Design review of a nanobody against RimM

The target is ribosome maturation factor RimM from Pseudomonadota.

Target sequence: MNVPDDLVELGRIGEPYGLKGWINVLPSSEEPDVLLKSKQWWVSRLPSSEGAVVRRAAQPKFEDLVFEPFRVLQSKPHSSRIVAHLEGIEQPELAAQFKGRRVYVSRARFPAPAEGEYYWVDLVGCRVTNLEGRVLGTVTQVVDHGAHPILSVKSDAEQEMLIPFVAAYVVNVDTQAKQIQADWQEDY

Starting nanobody, numbered sequentially along the chain: AVQLQASGGGFVQPGGSLRLSCAASGFTFILYKIGWFRQAPGKEREFVSYISSNDGRTYYADSVKGRFTISRDNSKNTVYLQMNSLRAEDTATYYCAKRNSMLVSPNRDNYGYWGQGTQVTVSS

Backbone model:
Amino acid sequence: MNVPDDLVELGRIGEPYGLKGWINVLPSSEEPDVLLKSKQWWVSRLPSSEGAVVRRAAQPKFEDLVFEPFRVLQSKPHSSRIVAHLEGIEQPELAAQFKGRRVYVSRARFPAPAEGEYYWVDLVGCRVTNLEGRVLGTVTQVVDHGAHPILSVKSDAEQEMLIPFVAAYVVNVDTQAKQIQADWQEDY
Amino acid sequence: AVQLQASGGGFVQPGGSLRLSCAASGFTFILYKIGWFRQAPGKEREFVSYISSNDGRTYYADSVKGRFTISRDNSKNTVYLQMNSLRAEDTATYYCAKRNSMLVSPNRDNYGYWGQGTQVTVSS
């Protein structure tokens, strides 16, 4: 099975749960529903390091990881985490080998958003233009400042703009075309 | 059924303090960000504060920063709002809400499952 090019990290595997190979998963975001509804997860690991003594990096690079597909037989909320049974992981000794590995879901497999809703991962990378057609920059992150999100938009000159993600300023969103039109001026 | 029950409101003099509680049930509390909002009569609901589920990060509206403190007790499925140095402008019905989402919209609140409110009245 080819590794999708649209994987989104959603959790980290913790200790085994129970005696039948279930695992604990700590969600990496406050969106557990994507993990709970997905029937296929991708689990990362580091490649084998034969004969090497390597100090553990603080964050391994995404391009260095190996991704393995697993069918999710069952998953459910439990306490402060998710517990899951992955096909082929049937005993606690095998489940223990997964501790520390990260869990991904293909973006293409996310539940369809309702009309007018957007996953913030889809907003990152969108090109932002104003009503006059002037390019303001590219969304680099979405920041939660309370009741509404803020788009952090970086121009080609590396200037940051903070555009509230509300209808007063955001006129059109097309995540397929990676375009956002905003009623915004650079001197705001 | 998802339930968020706000309590602890009351009458207090300016400069006084109150502690609000939001008790949660019907969902896995620790997995979600919880926020406080308030609404005075004839005004739109406004954001007060939130607390994240995983890292405990907090955020406050400018109007309450330095006076209000949000906290959570995951063992009791409860979020607290400690309100100090209360002012007449803080008079409102206070609501707690569950935020669900990597999903955002420019056209509505990004919090769902609003609880019943609790009245806070600050008057001399």
């Amino acid at each position: 099975m080819n590794v999708p090019d649209d994987l989104v990290e959603l959790g980290r595997i913790g200790e085994p749960y129970g005696l039948k190979g279930w695992i604990n998963v700590l969600p990496s975001s406050e969106e557990p529903d994507v993990l709970l509804k997905s029937k296929q997860w991708w689990v990362s690991r580091l490649p084998s390091s034969e004969g090497a003594v390597v100090r553990r990096a603080a964050q391994p690079k995404f391009e260095d990881l190996v991704f393995e597909p697993f069918r999710v037989l069952q998953s459910k909320p439990h306490s402060s985490r998710i517990v899951a049974h992955l096909e082929g992981i049937e005993q606690p000794e095998l489940a223990a080998q997964f501790k520390g590995r990260r869990v991904y879901v293909s973006r293409a497999r996310f539940p369809a958003p309702a009309e007018g809703e957007y996953y913030w991962v889809d907003l990152v990378g969108c090109r932002v233009t104003n009503l006059e057609g002037r390019v303001l920059g590219t969304v680099t992150q979405v920041v939660d400042h309370g009741a509404h999100p803020i788009l952090s938009v970086k121009s080609d000159a590396e200037q940051e703009m903070l555009i509230p993600f509300v209808a007063a300023y955001v006129v059109n969103v097309d995540t397929q075309a990676k375009q956002i039109q905003a009623d915004w001026q650079e001197d705001y | 059924a998802v339930q968020l029950q706000a309590s602890g409101g009351g009458f207090v003099q300016p400069g006084g303090s109150l502690r609000l509680s939001c008790a949660a049930s019907g969902f896995t509390f620790i997995l979600y960000k919880i926020g406080w909002f308030r609404q005075a009569p004839g005004k739109e609901r406004e954001f007060v504060s939130y607390i994240s589920s995983n890292d405990g990060r907090t955020y406050y509206a400018d109007s309450v920063k330095g006076r209000f403190t949000i906290s959570r007790d995951n063992s009791k499925n409860t979020v607290y709002l400690q309100m100090n140095s209360l002012r007449a402008e803080d008079t409102a019905t206070y609501y707690c809400a569950k935020r669900n989402s990597m999903l955002v919209s420019p056209n509505r609140d990004n919090y769902g499952y609003w609880g019943q409110g609790t009245q806070v009245t600050v008057s001399s």

All structures and binding outcomes here are computed, and none comes from an experiment.

The first mutant combines p.Ser53Pro in CDR2 with p.Ser101Arg in CDR3. Should the pair be adopted, the target is predicted to be held more weakly. Neither this mutant nor the starting nanobody can be placed reliably on RimM, so no contacts explain the difference. The starting design remains the incumbent, the best design so far and the parent of the next mutant.

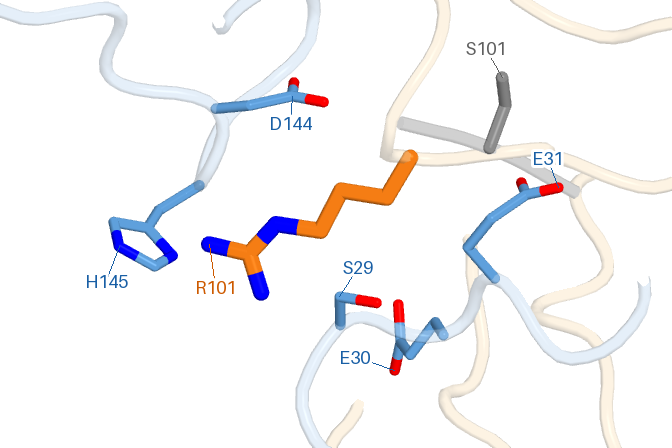
The site of p.Ser101Arg, with the old side chain gray, the new one orange, and target Ser29, Glu30, Glu31, Asp144 and His145 blue. Dashes in these pictures mark polar contacts in a single prediction; the text follows the consensus of the predictions, so the two can differ.

The variant pairing p.Lys33Arg in CDR1 with p.Ser101Gly is predicted to be affinity-enhancing and becomes the incumbent. A credible pose emerges, in which binder Arg33 forms a salt bridge with target Glu30 and a backbone hydrogen bond with target Glu31. Binder Gly101 only grazes target Glu31 and Trp120. Arginine's broad charged group may suit this acidic loop while glycine lets CDR3 bend, but their contributions cannot be separated.

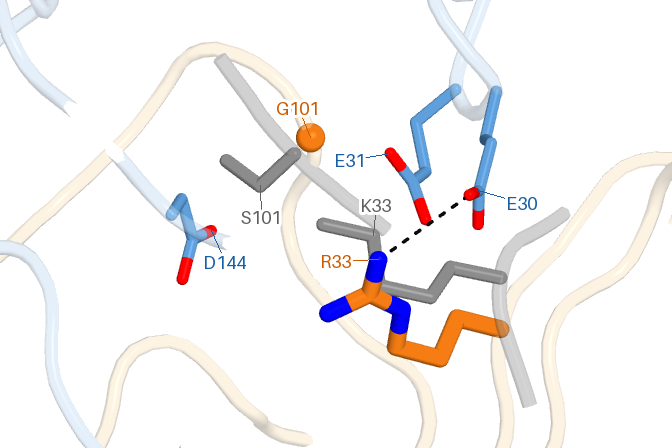
Substitutions p.Lys33Arg and p.Ser101Gly with target Glu30, Glu31 and Asp144.

It would seem that p.Arg33Lys with p.Leu103Glu in CDR3 leaves predicted affinity lower. In the incumbent, binder Arg33 pairs with target Glu30 and binder Leu103 rests on target Pro113 and Tyr119, whereas the mutant has no dependable pose. Losing the arginine could be responsible, as could putting a carboxylate against a nonpolar patch.

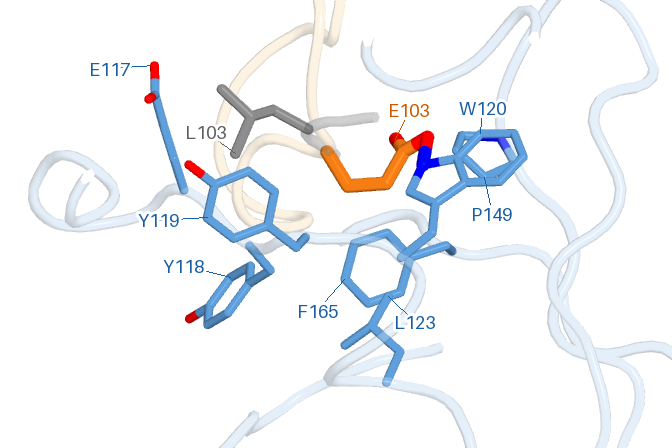
Substitution p.Leu103Glu with target residues including Glu117, Tyr118, Tyr119 and Trp120.

Should p.Asn54Arg in CDR2 and p.Arg99Lys in CDR3 be adopted, the target is expected to be held more tightly, and both are carried forward. Binder Asn54 only skims target Glu30, while arginine reaches target Leu26, Pro27 and Ser80 and hydrogen-bonds to the Pro27 backbone. Binder Lys99 keeps the salt bridge to target Asp144 but gives up those to Glu30 and Glu31. The added reach at position 54 may outweigh that loss.

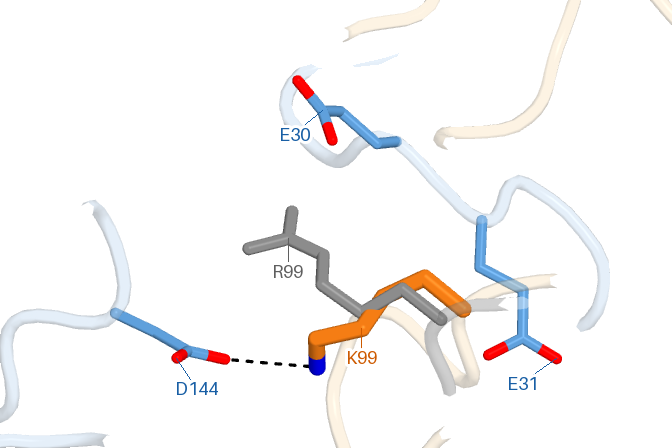
Substitution p.Arg99Lys beside target Glu30, Glu31 and Asp144.

The variant carrying p.Arg33Tyr and, in CDR3, p.Met102Tyr is computed to be strongly affinity-lowering. Its placement on the target becomes uncertain. Tyrosine cannot reproduce the salt bridge from binder Arg33 to target Glu30, and a rigid ring may fit poorly where flexible binder Met102 lies among target Leu10, Phe110, Tyr119 and Trp120.

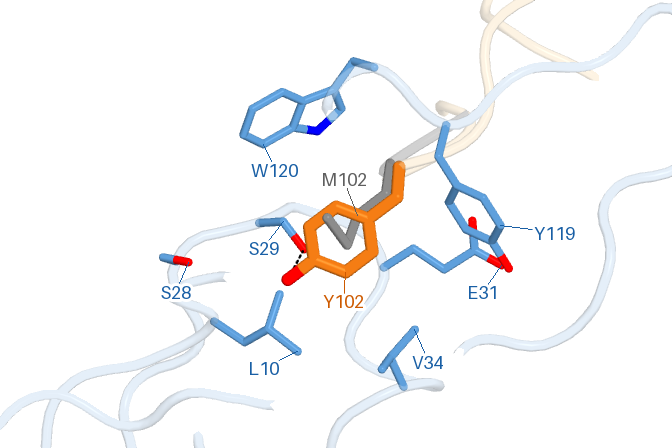
Substitution p.Met102Tyr with target residues including Leu10, Tyr119 and Trp120.

It would seem that p.Tyr32Phe in CDR1 with p.Tyr50Arg in CDR2 leaves modelled affinity far lower. Binder Phe32 still lies against target Glu31 and Pro32 but, lacking a hydroxyl, loses the hydrogen bond to Asp33. Binder Tyr50 bonds to the backbone of target His145, and arginine extends that bonding to Asp144 and Gly146, while binder Tyr59 loses its packing against target Ala147. Extra hydrogen bonds do not guarantee a better design.

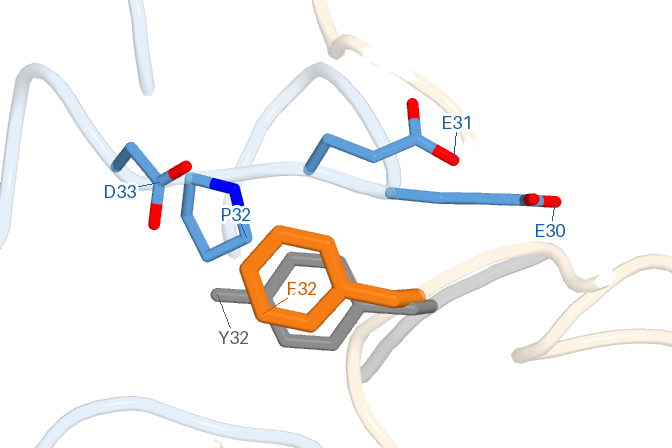
Substitution p.Tyr32Phe with target Glu30, Glu31, Pro32 and Asp33.

With p.Phe29Val adopted in CDR1, the target is predicted to be held more tightly, and this mutant takes over as incumbent. Neither side chain makes a lasting target contact, so the effect is presumably indirect, perhaps through loop shape. Elsewhere, binder Ser53 settles against target Glu30, and binder Asn100 and Met102 against target Glu31, although binder Tyr32 leaves that residue.

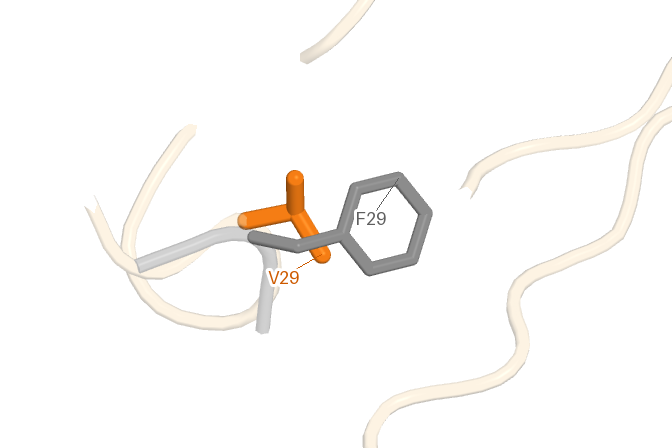
Substitution p.Phe29Val, with no target residue near enough to draw.

The variant with p.Ile30Leu in CDR1 and p.Ser53Arg is predicted to be affinity-lowering. Binder Leu30 keeps the contact with target Ser80 and adds Ser79. Binder Arg53 trades serine's hydrogen bonds with target Glu30 for bonds to the backbone of Pro27 and Ser29, and binder Arg54 stops packing against target Pro27. The adjacent arginines may compete for the same stretch of target.

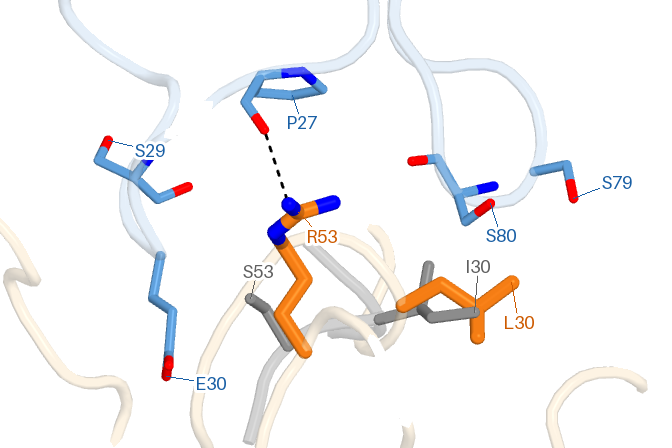
Substitutions p.Ser53Arg and p.Ile30Leu with target Pro27, Ser29, Glu30, Ser79 and Ser80.

Combining p.Tyr32Gln with p.Asn100Tyr in CDR3 would seem to leave computed affinity much lower. Binder Tyr32 covers target Pro32 and hydrogen-bonds to Asp33, whereas glutamine merely brushes target Glu30. Binder position 100 contacts target Glu31 with either side chain. Binder Leu31 also loses target Pro77 and Arg81, and binder Arg33 loses its salt bridge to target Glu30, suggesting that CDR1 is unseated.

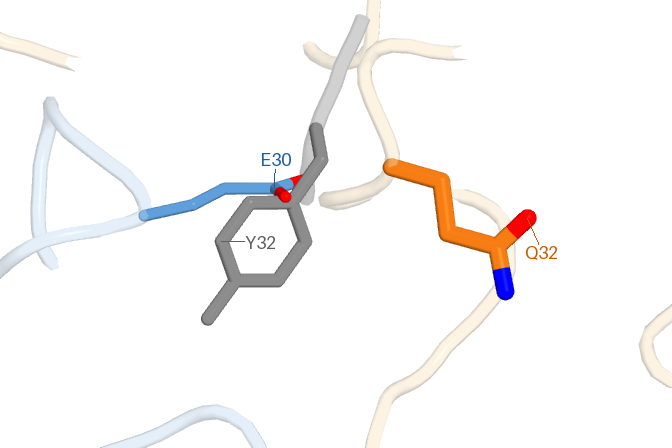
Substitution p.Tyr32Gln near target Glu30, with the old binder laid onto the new pose.

Should p.Pro106Tyr and p.Arg108Thr be adopted in CDR3, the target is expected to be held about equally tightly, so the incumbent stays. Binder Tyr106 preserves proline's contacts with target Tyr118, Phe165 and Val166 and its backbone bond to Ala167, and extends to Val170 and Val173. Binder Thr108 gives up arginine's salt bridge to target Glu117 and hydrogen bond to the Glu115 backbone. A gain and a loss may be cancelling.

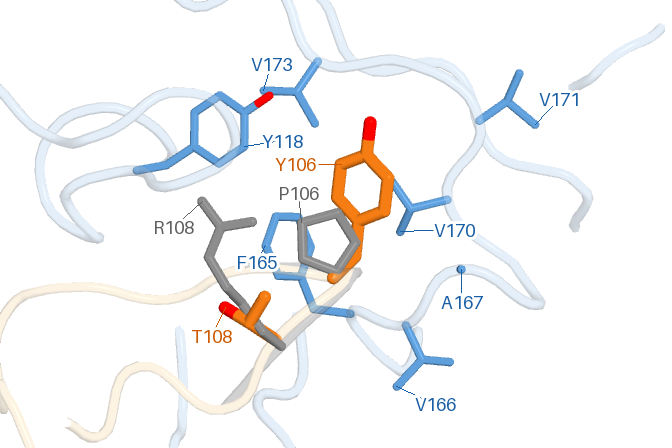
Substitutions p.Pro106Tyr and p.Arg108Thr with target residues including Tyr118, Phe165, Val170 and Val173.

The variant joining p.Arg57Lys in CDR2 to the reversion p.Lys99Arg is modelled as affinity-lowering. Binder position 57 loses only a marginal contact with target His145, and position 99 bridges to target Asp144 either way. Other contacts shift in both directions: binder Tyr50 loses packing against target His145, while binder Met102 gains it against target Trp120. These changes offer no clear explanation.

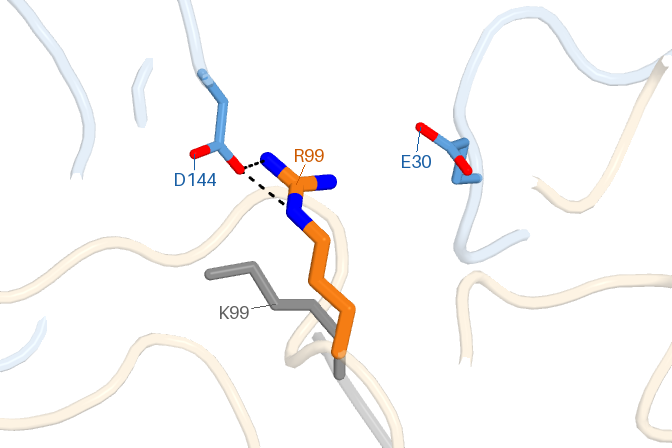
Substitution p.Lys99Arg beside target Glu30 and Asp144.

It would seem that p.Leu103Ile leaves predicted affinity about where it was, and it is not retained. Binder Leu103 lies against target Glu117, Tyr118 and Tyr119, and isoleucine keeps all but Tyr118. The site appears to tolerate different branching in a hydrophobic side chain of the same size.

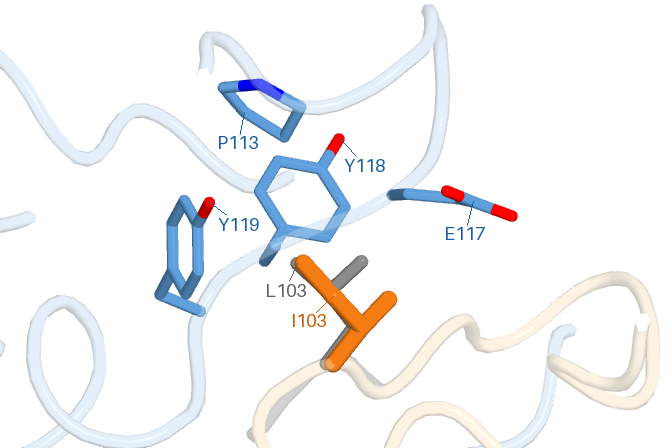
Substitution p.Leu103Ile with target Pro113, Glu117, Tyr118 and Tyr119.

Should p.Tyr32Met be adopted, the target is predicted to be held far more weakly. Methionine retains neither tyrosine's packing against target Pro32 and Asp33 nor its hydrogen bond to Asp33, and binder Leu31 again parts from target Pro77 and Arg81. Because this substitution comes alone, it directly supports the importance of binder Tyr32, whose ring and hydroxyl together probably anchor CDR1.

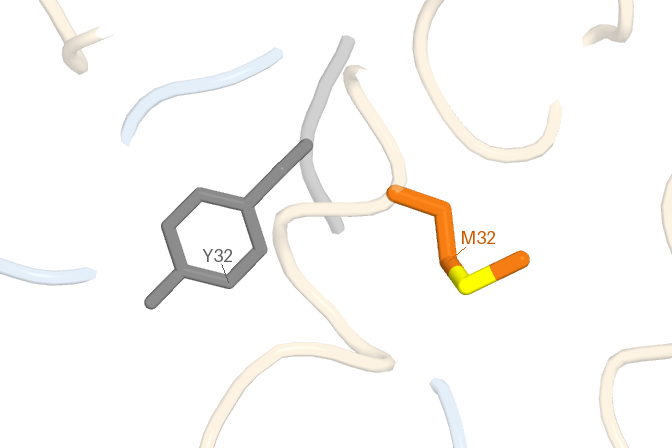
Substitution p.Tyr32Met, with the old binder laid onto the new pose and no target residue close enough to draw.

The variant with p.Ile30Val and, in CDR3, p.Asn107Asp is computed to be affinity-enhancing and replaces the incumbent. Binder Val30 touches target Ser80 as isoleucine does, and binder position 107 swaps a faint contact with target Ala167 for one with Gly116. Binder Val104 gains packing against target Asp144, while binder Arg108 loses its salt bridge to target Glu117. The contacts do not readily account for the gain or assign it to either substitution.

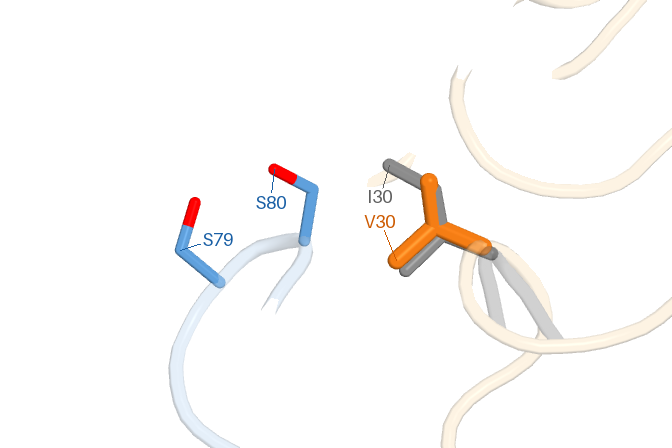
Substitution p.Ile30Val beside target Ser79 and Ser80.

It would seem that p.Arg108Pro leaves expected affinity far lower. Binder Arg108 lies along target Glu117 and hydrogen-bonds to the Glu115 backbone. Proline does neither, and binder Asn110 loses its hydrogen bond to target Glu117. Threonine also gives up this position's contacts with no net cost, albeit alongside p.Pro106Tyr, so proline's constraint on the backbone may add to the damage.

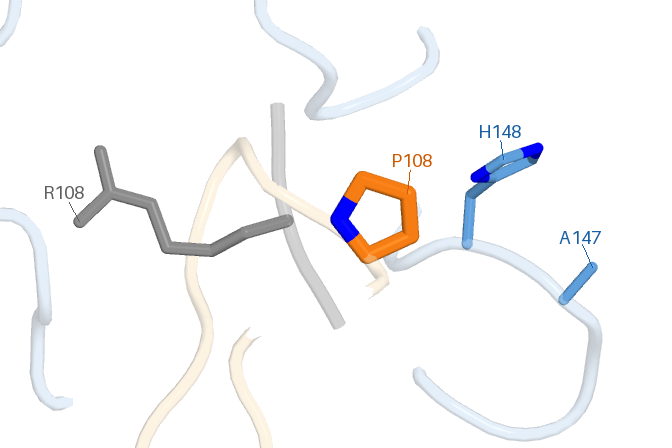
Substitution p.Arg108Pro with target Ala147 and His148, the old binder laid onto the new pose.

If p.Arg33Leu and the CDR2 substitution p.Tyr59Trp are adopted, the modelled hold on the target is much weaker. Binder Leu33 still touches target Glu30 but lacks arginine's salt bridge to it and hydrogen bond to the target Asp144 backbone. Binder Tyr59 rests on target Gly146 and Ala147 and bonds to the latter's backbone, whereas tryptophan finds no stable contact. Either loss of polar anchoring could matter.

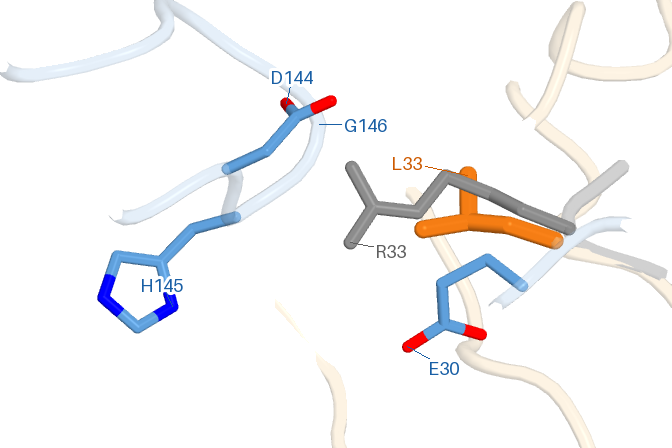
Substitution p.Arg33Leu with target Glu30, Asp144, His145 and Gly146.

The variant combining p.Ser52Leu in CDR2 with p.Met102His is predicted to be sharply affinity-lowering. Binder position 52 hardly meets target Glu30 before or after. Binder His102 keeps the backbone bond to target Trp120 and the contact with Tyr119, but loses methionine's packing against target Leu10, Glu31 and Phe110. Poorer filling of this largely hydrophobic pocket is a plausible cause, though the leucine may contribute.

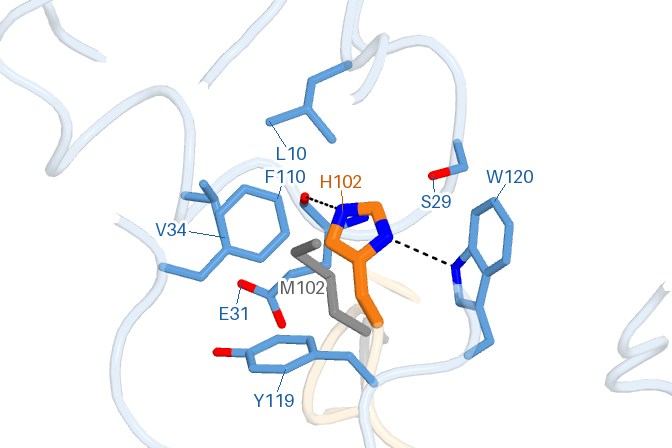
Substitution p.Met102His with target residues including Leu10, Phe110, Tyr119 and Trp120.

It would seem that p.Tyr50Arg with p.Asn110Asp in CDR3 leaves computed affinity much lower. Binder Arg50 exchanges tyrosine's packing and hydrogen bond at target His145 for a bond to the Gly146 backbone. Binder Asp110 loses asparagine's hydrogen bond to target Glu117 and brings a negative charge near target Asp144. Repulsion is likely, but p.Tyr50Arg also appears in an earlier large decline, so the cause may be shared.

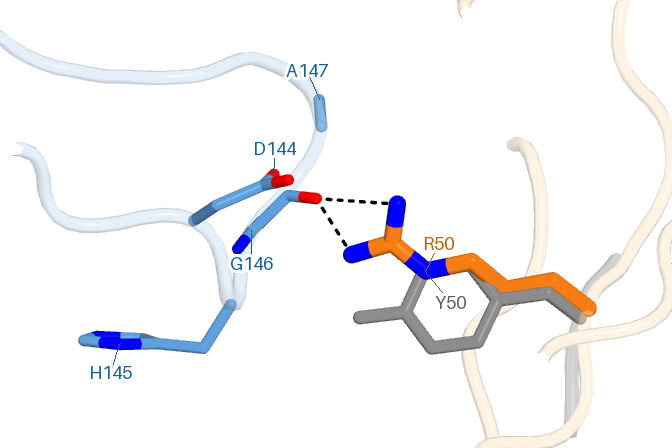
Substitution p.Tyr50Arg with target Asp144, His145, Gly146 and Ala147.

The best design overall is the incumbent carrying p.Phe29Val, p.Ile30Val, p.Lys33Arg, p.Asn54Arg, p.Arg99Lys, p.Ser101Gly and p.Asn107Asp. It is predicted to bind far better than the starting nanobody, and its interface is modelled with confidence.

Its sequence: AVQLQASGGGFVQPGGSLRLSCAASGFTVVLYRIGWFRQAPGKEREFVSYISSRDGRTYYADSVKGRFTISRDNSKNTVYLQMNSLRAEDTATYYCAKKNGMLVSPDRDNYGYWGQGTQVTVSS

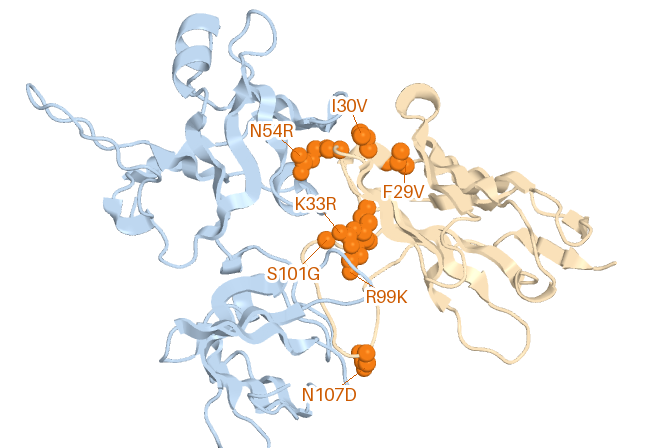
The whole final complex, with the target pale blue, the binder pale orange and side chains that differ from the start as orange spheres.

The predictions favor a binder that meets RimM's acidic surface with well-placed positive charges: binder Arg33 at target Glu30, binder Lys98 at target Asp33 and binder Lys99 at target Asp144. Binder Arg54 and Arg108 reach the target backbone at Pro27 and Glu115, respectively. Tyrosines at binder positions 32, 50 and 59 combine packing with hydrogen bonds to target Asp33, His145 and Ala147, in that order. Small or neutral residues appear to suit binder positions 53, 101 and 110, here serine, glycine and asparagine, and valine is preferred to phenylalanine at 29.

They also favor a hydrophobic stretch in CDR3. Flexible binder Met102 fits among target Leu10, Phe110 and Tyr119, and leucine or isoleucine serves at binder position 103. Binder Val104 and Pro106 cover the patch around target Phe165, while the loop's backbone pairs with target Tyr118, Trp120 and Ala167.

The clearest things to avoid, each tested alone, are methionine at binder position 32 and proline at 108. Paired substitutions argue less directly against other replacements of binder Tyr32, any of those tried for Arg33, rings at 102, acids at 103 or 110, tryptophan at 59 and arginine at 50 or 53. Since the best design also gains an aspartate at 107, the predictions appear to reward the placement of charge more than its total.